User: A phenylalanine sits beside a valine on one helix of my target, a DUF4286 family protein from Cyclonatronum. How does my minibinder meet that patch?

Target: MHLYVVSIHIQKAAESRWVAWMTETHIPEVLDTGLFHGCRMFRSELQHREGYTTYRMHYTLKSRQAFDTYEKVFAPALRNSAPPEFTGRFTAERDLLEMVEE

Starting binder: NKEKLIKKSLKKIEEIIKKFKKLIKEGKYYKGEDSKDFKEEVKNLTKYFSKEYIRINREFRDNEVARKILEEFAEKMMKLIEEFEEYLEKRR

A model of the two together, with the target as the first chain:
Amino acid sequence: MHLYVVSIHIQKAAESRWVAWMTETHIPEVLDTGLFHGCRMFRSELQHREGYTTYRMHYTLKSRQAFDTYEKVFAPALRNSAPPEFTGRFTAERDLLEMVEE
Amino acid sequence: NKEKLIKKSLKKIEEIIKKFKKLIKEGKYYKGEDSKDFKEEVKNLTKYFSKEYIRINREFRDNEVARKILEEFAEKMMKLIEEFEEYLEKRR
């Protein structure tokens, strides 16, 4: 099983609107690629960056090949899809994890 | 009817794939600075494909036949992009 993790550090001033956009538009669009089983969205309680809130999206992939398809076909459009009001208001970090123990 | 709308939407996606194939074939003749414009056009067409794919998959979510056809189209695009990337690597 593979997990695609997207970590976002969002300015507190834009957080509520960003969360609404993520939950109502962006995550559904990622899932509509058909490449993931689902997404769980977490707010970090231990990772602090002054003026920011950290969120981690856990996307469960249908297969390792699904990640390759996502990266090459869909990610270019989806990673640049944030409304302009969020330009410069968040940073993103991405990782691909393989489950080594259940 | 819904079947007619689905076929029209899937044909649109198929035409994007055909345009991508033609673009890559023509791009084999680009050199130097001209290849930057070609690469940007390929990137833009890929984004167009992905946006239309997602829109159609959302609109016809309950149609399993359409979803299977879309999966085949995504596999075709993945292969075309890999061929393009391999071509670029061989030219370096």

Model: That pair is the target's F74 and V73. The binder's second helix covers F74 with S50, Y53 and I54, while T46 and F49 join M77 and I81 from the third helix around V73. At the edges, binder R58 and R61 form salt bridges with target D32, and binder E85 with target K72. All structures and outcomes here are computed, and none has been confirmed by experiment.

User: How does a first step of K51A with R61H look for binding?

Model: Poor; predicted binding deteriorates. Binder position 51 has no steady contact either way, while H61, in a loop, gives up the salt bridge to target D32. That lost charge pair is a plausible cause, though the mutations come together.

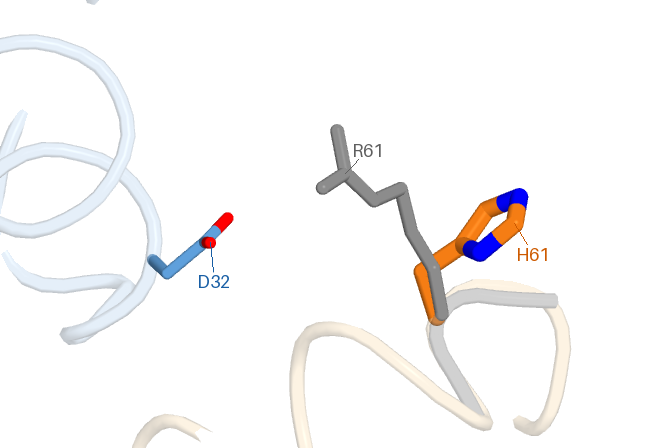
R61H beside target D32, with the old side chain gray, the new one orange and the target blue. These views use one predicted model apiece and draw its polar contacts as dashes; the description keeps to bonds found in a majority of the models.

User: Would swapping the running best for a K47R and R61V variant improve it?

Model: No, the prediction is a setback. R47 rests on target A77 as the lysine does, but V61 cannot pair with target D32, and binder I54 loses touch with target E29. The missing bridge is again a suspect.

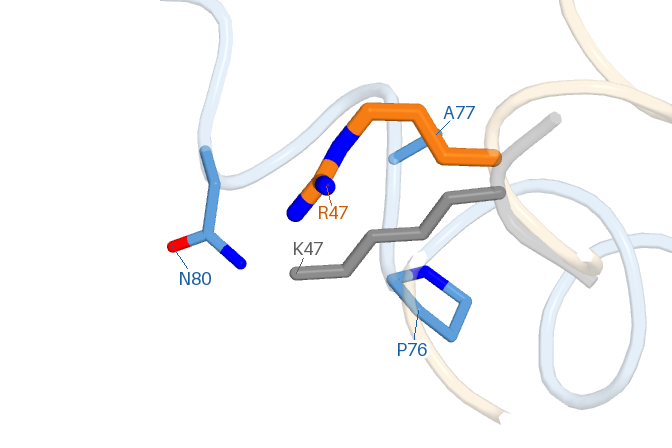
K47R near target P76, A77 and N80.

User: What would you expect F49I to do to binding strength?

Model: Probably weaken it greatly. Binder F49 lies against target V73, and with isoleucine the binder has no reliable placement. The shorter, branched side chain may fail to fill the ring's space.

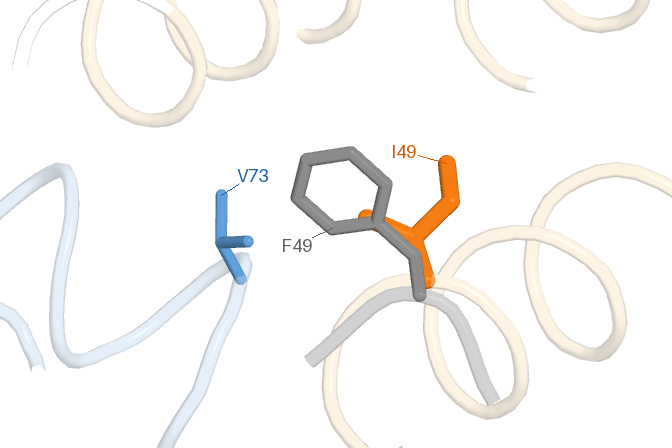
F49I beside target V73.

User: How does K43Q with R58S look?

Model: Promising: predicted binding improves, and both mutations enter the running best. On the second helix, position 43 makes no steady contact before or after, while S58 replaces arginine's packing and salt bridge at target D32 with a hydrogen bond. A small residue may fit better where binder R61 already supplies a charge, but neither mutation is tested alone.

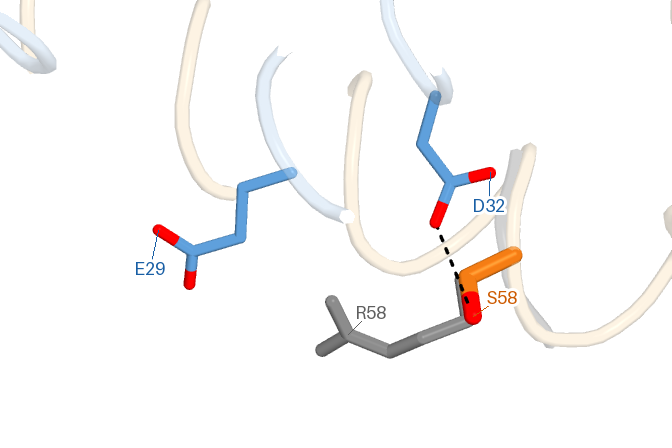
R58S with target E29 and D32.

User: Would I54R with I81E be an improvement?

Model: No, a large predicted setback, with no dependable pose. Binder I54 nestles among target E29, T33, F74 and L78, and binder I81 lies against target K72 and V73. Burying charges at these largely nonpolar contacts is probably costly.

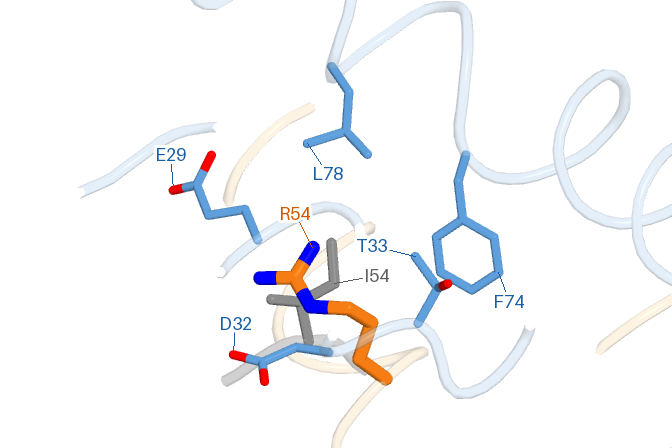
I54R among target E29, T33, F74 and L78.

User: What should F49L with I54F do to binding?

Model: Probably weaken it sharply; the complex cannot be modelled with confidence. The binder loses a ring at target V73 and gains one beside target F74. Both replacements are hydrophobic, which suggests that shape matters too.

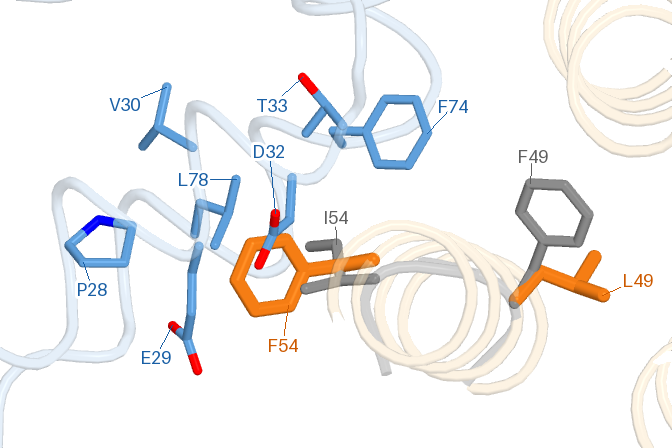
I54F and F49L laid onto the earlier pose, with target E29, T33, F74 and L78.

User: How does M78K look for binding?

Model: Unremarkable, with predicted binding about the same, so M78 stays. From the third helix, methionine touches target D68, K72 and V73, while lysine touches D68, T69 and K72. Its long carbon chain seems an adequate substitute.

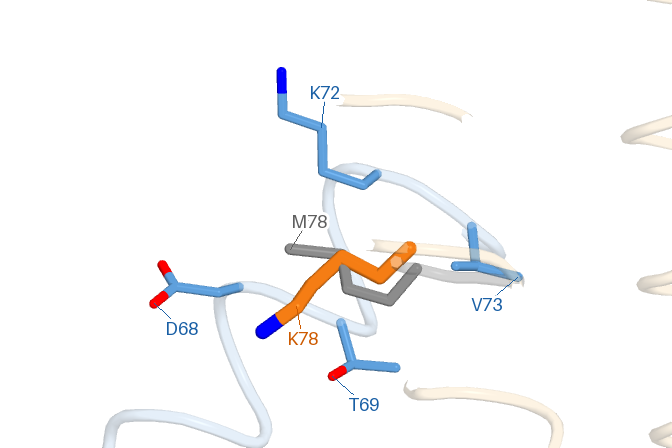
M78K with target D68, T69, K72 and V73.

User: Would F49Y with N57L beat the running best?

Model: No, it is predicted to be far worse, and its placement is uncertain. Tyrosine adds a hydroxyl to the ring facing target V73, and leucine's side chain cannot make N57's hydrogen bond to the backbone of target D32. Either could be responsible.

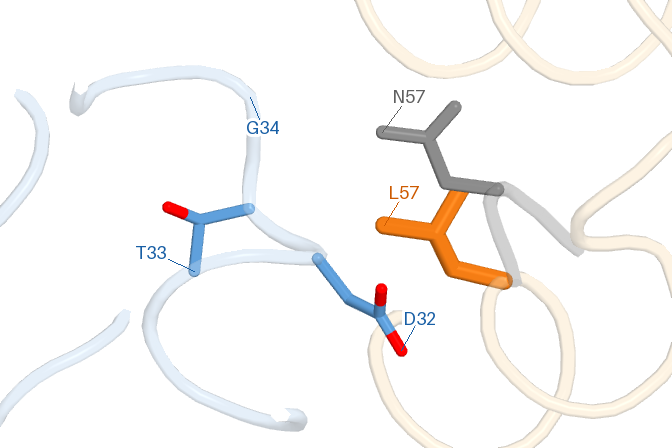
N57L near target D32, T33 and G34.

User: What do you expect from R61N with M77D?

Model: Much weaker predicted binding, with no trustworthy pose. The binder loses the arginine that pairs with target D32 and puts a carboxylate where methionine meets target V73. Aspartate probably gets little in return for shedding water beside a valine.

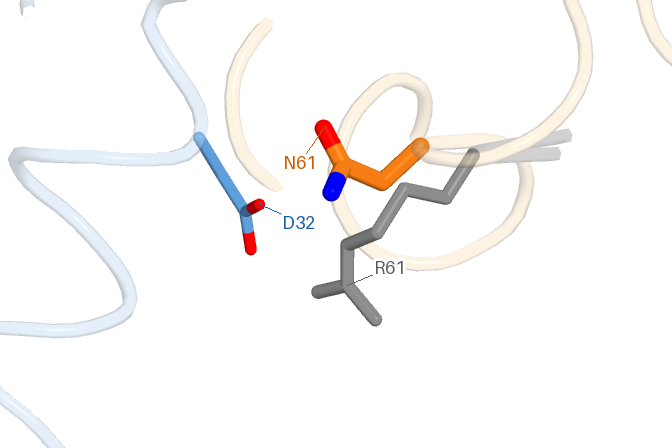
R61N laid onto the earlier pose, beside target D32.

User: How does S58A look?

Model: Neutral, with computed binding essentially unchanged, so S58 remains. Alanine trades the hydrogen bond to target D32 for simple packing. That suggests the bond is not what drives the earlier gain from K43Q and R58S.

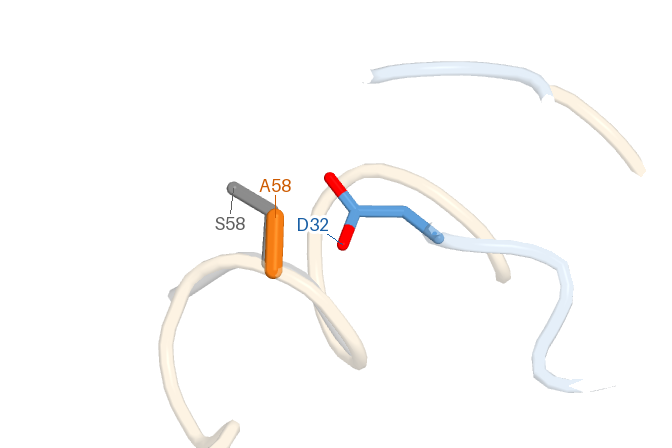
S58A beside target D32.

User: Would switching to N57D with E85L help?

Model: No, it is predicted to be a lateral step, and neither is kept. D57 loses the hydrogen bond to target D32's backbone, and L85 exchanges the salt bridge with target K72 for contact with target A77 and L78. The binder sits differently, so this says little about either mutation in the original pose.

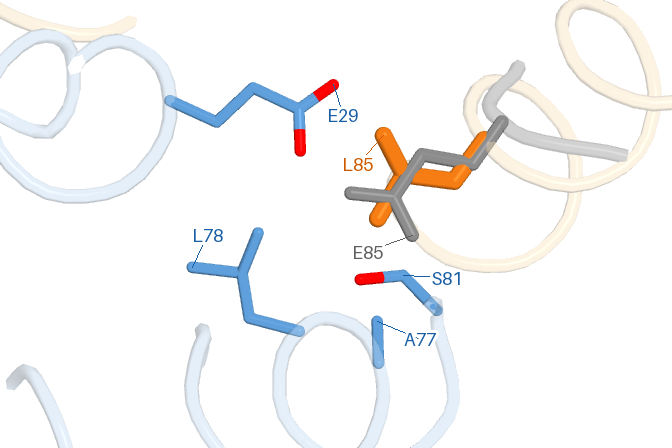
E85L near target A77 and L78, with the old binder laid onto the new pose.

User: What would I54V with E85L do to binding?

Model: Probably weaken it a great deal. V54 still reaches target E29 and F74 but loses T33 and L78, and L85 only grazes target K72. Binder N57 gains packing against target D32, apparently too little to offset a looser core and a lost salt bridge.

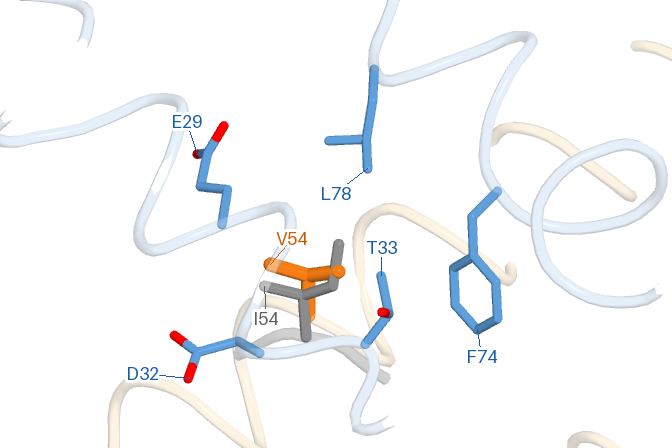
I54V among target E29, T33, F74 and L78.

User: How does I54F with E85Y look?

Model: Very poor; predicted binding falls steeply, and no clear pose emerges. Phenylalanine may crowd the space between target T33, F74 and L78, while tyrosine lacks the charge to pair with target K72. Their effects cannot be separated.

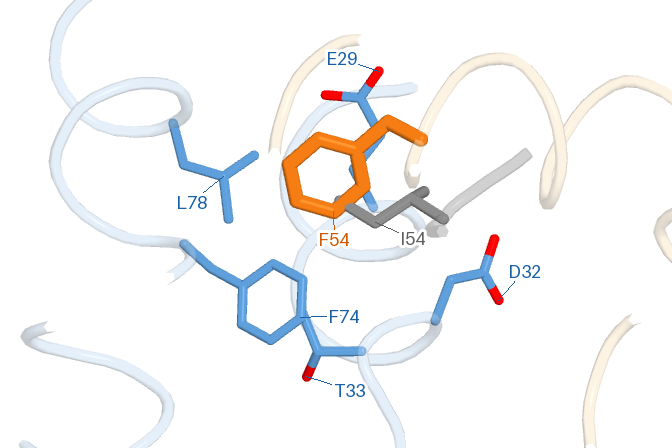
I54F with target E29, T33, F74 and L78.

User: Would T46N improve on the running best?

Model: No, the prediction is level, and T46 stays. Asparagine replaces packing against target V73 with hydrogen bonds to the backbone of target K72 and V73, while binder I54 loses contact with target F74. The gains and losses may cancel.

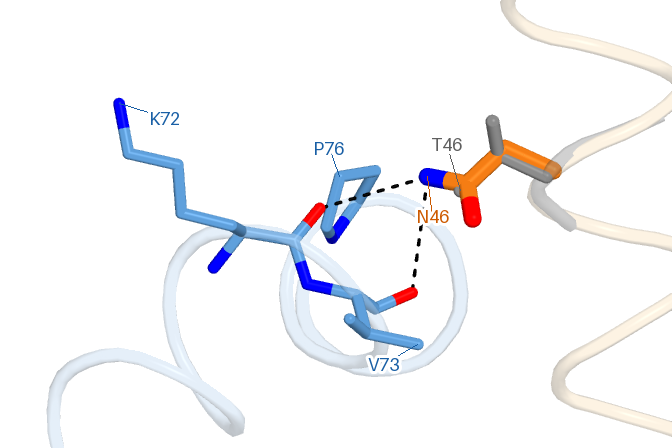
T46N near target K72, V73 and P76.

User: What, if anything, should I54K do to binding?

Model: Probably weaken it severely. This mutation alone leaves the binder without a convincing placement. A flexible, charged side chain seems unable to replace isoleucine's compact fit against target T33, F74 and L78.

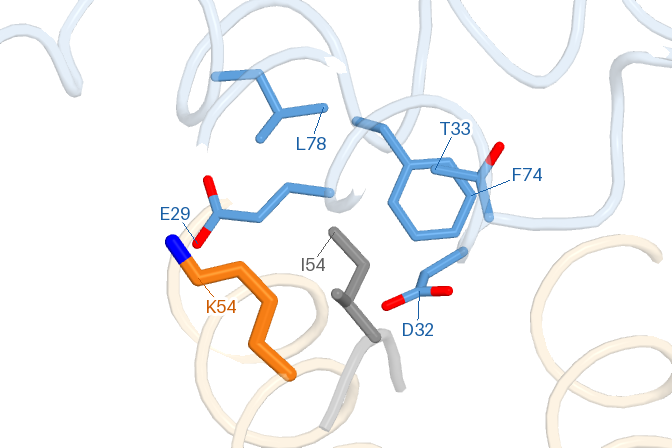
I54K among target E29, T33, F74 and L78.

User: How does I54P with R61I look?

Model: Very unfavorable; modelled binding drops a long way. P54 touches target D32, T33 and F74 but loses E29 and L78, and I61 drops the D32 salt bridge. Binder F49 and S58 gain packing on target F74 and D32 respectively, but binder T46 leaves target V73, and binder K47 leaves target P76 and A77. Proline may distort the second helix, which would explain such scattered changes.

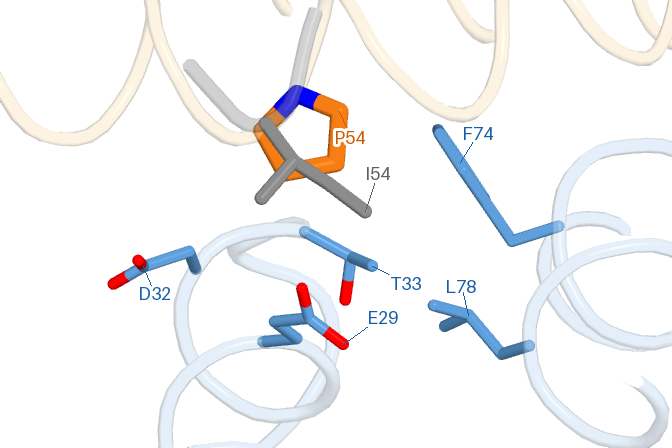
I54P with target E29, D32, T33, F74 and L78.

User: Would F49L with M77L make a better binder?

Model: No, a major predicted setback, with the pose unresolved. Both original residues press against target V73, and leucine may match neither the ring's breadth nor methionine's reach.

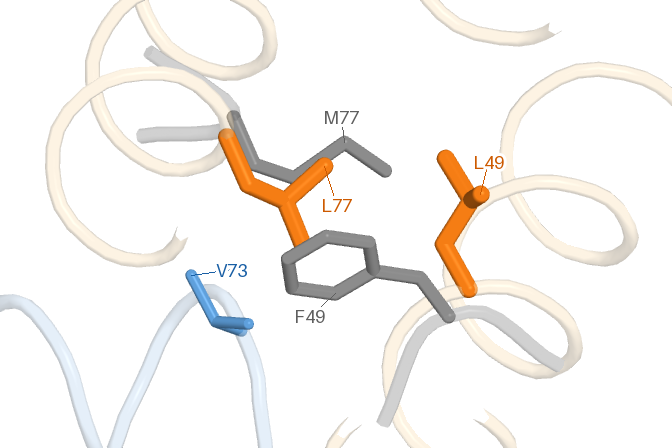
M77L and F49L around target V73.

User: What would you expect of S50A with K51R?

Model: Stronger predicted binding, and both join the running best. A50 keeps contact with target F74 while giving up serine's hydrogen bond to the backbone of target V73. R51 forms a salt bridge with target E29, where lysine has no steady partner. The new charge pair and alanine's preference for helices could each contribute.

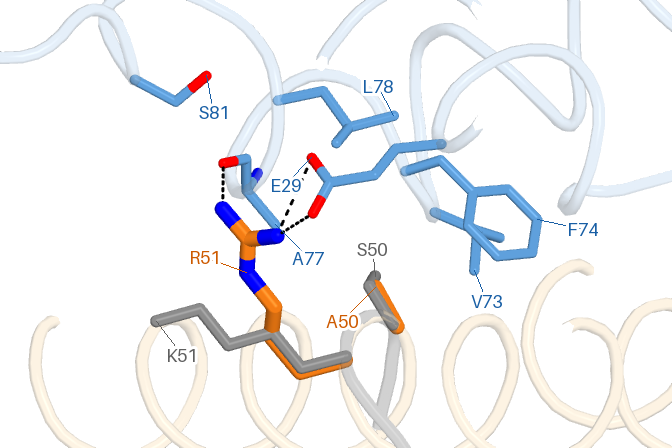
S50A and K51R with target E29, V73, F74 and A77.

User: How does N57Y look?

Model: Promising: computed binding improves, and the mutation is kept. Tyrosine gives up the hydrogen bond to target D32's backbone but lies across target D32 and G34. On the binder's third helix, E71 now touches target G34 and pairs with target K62, and binder A74 meets target F74. The ring appears to help widen the interface.

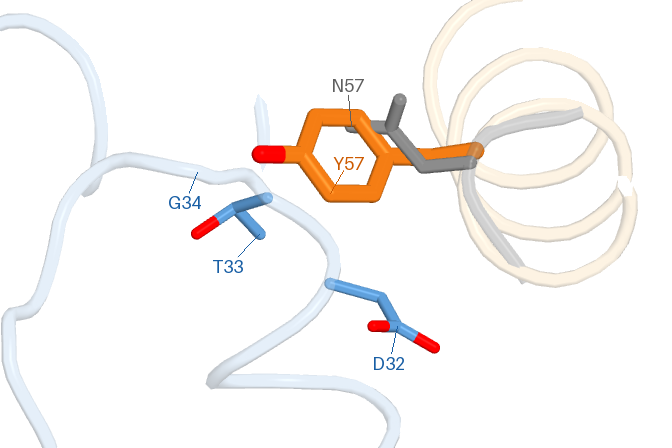
N57Y beside target D32, T33 and G34.

User: Which design comes out best overall?

Model: The one carrying K43Q, S50A, K51R, N57Y and R58S. It is predicted to bind far better than the start, with a confidently modelled interface.

Final binder: NKEKLIKKSLKKIEEIIKKFKKLIKEGKYYKGEDSKDFKEEVQNLTKYFAREYIRIYSEFRDNEVARKILEEFAEKMMKLIEEFEEYLEKRR

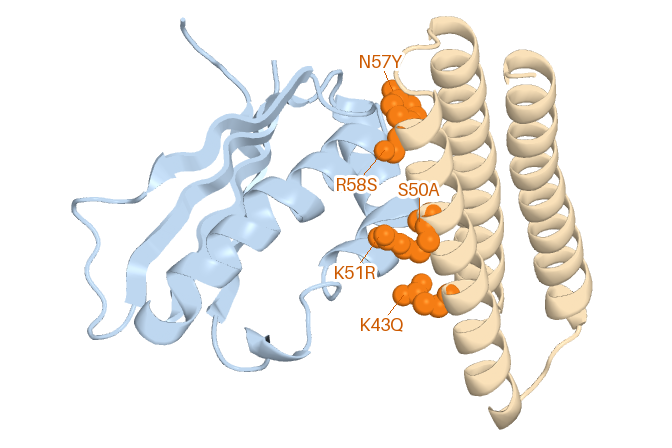
The final complex, with the target pale blue, the binder pale orange and side chains that differ from the start as orange spheres.

User: What does this target want from a binder?

Model: The predictions favor a closely fitted hydrophobic core over target V73 and F74. Keep binder F49 and I54: every variant changing either fares far worse, although only F49I and I54K are tested alone. Binder M77 and I81 add nonpolar contact and change only in unfavorable pairs, while Y53 touches target T33 and F74 but is never varied.

Around that core, the predictions favor binder R61 opposite target D32, a tyrosine at 57 over target D32 and G34, and A50 together with an R51 that reaches target E29. Position 58 does equally well with serine or alanine, and the binder tolerates asparagine at 46 or lysine at 78. They disfavor putting charge or proline in the core, reshaping its hydrophobic side chains, and giving up the arginine at 61.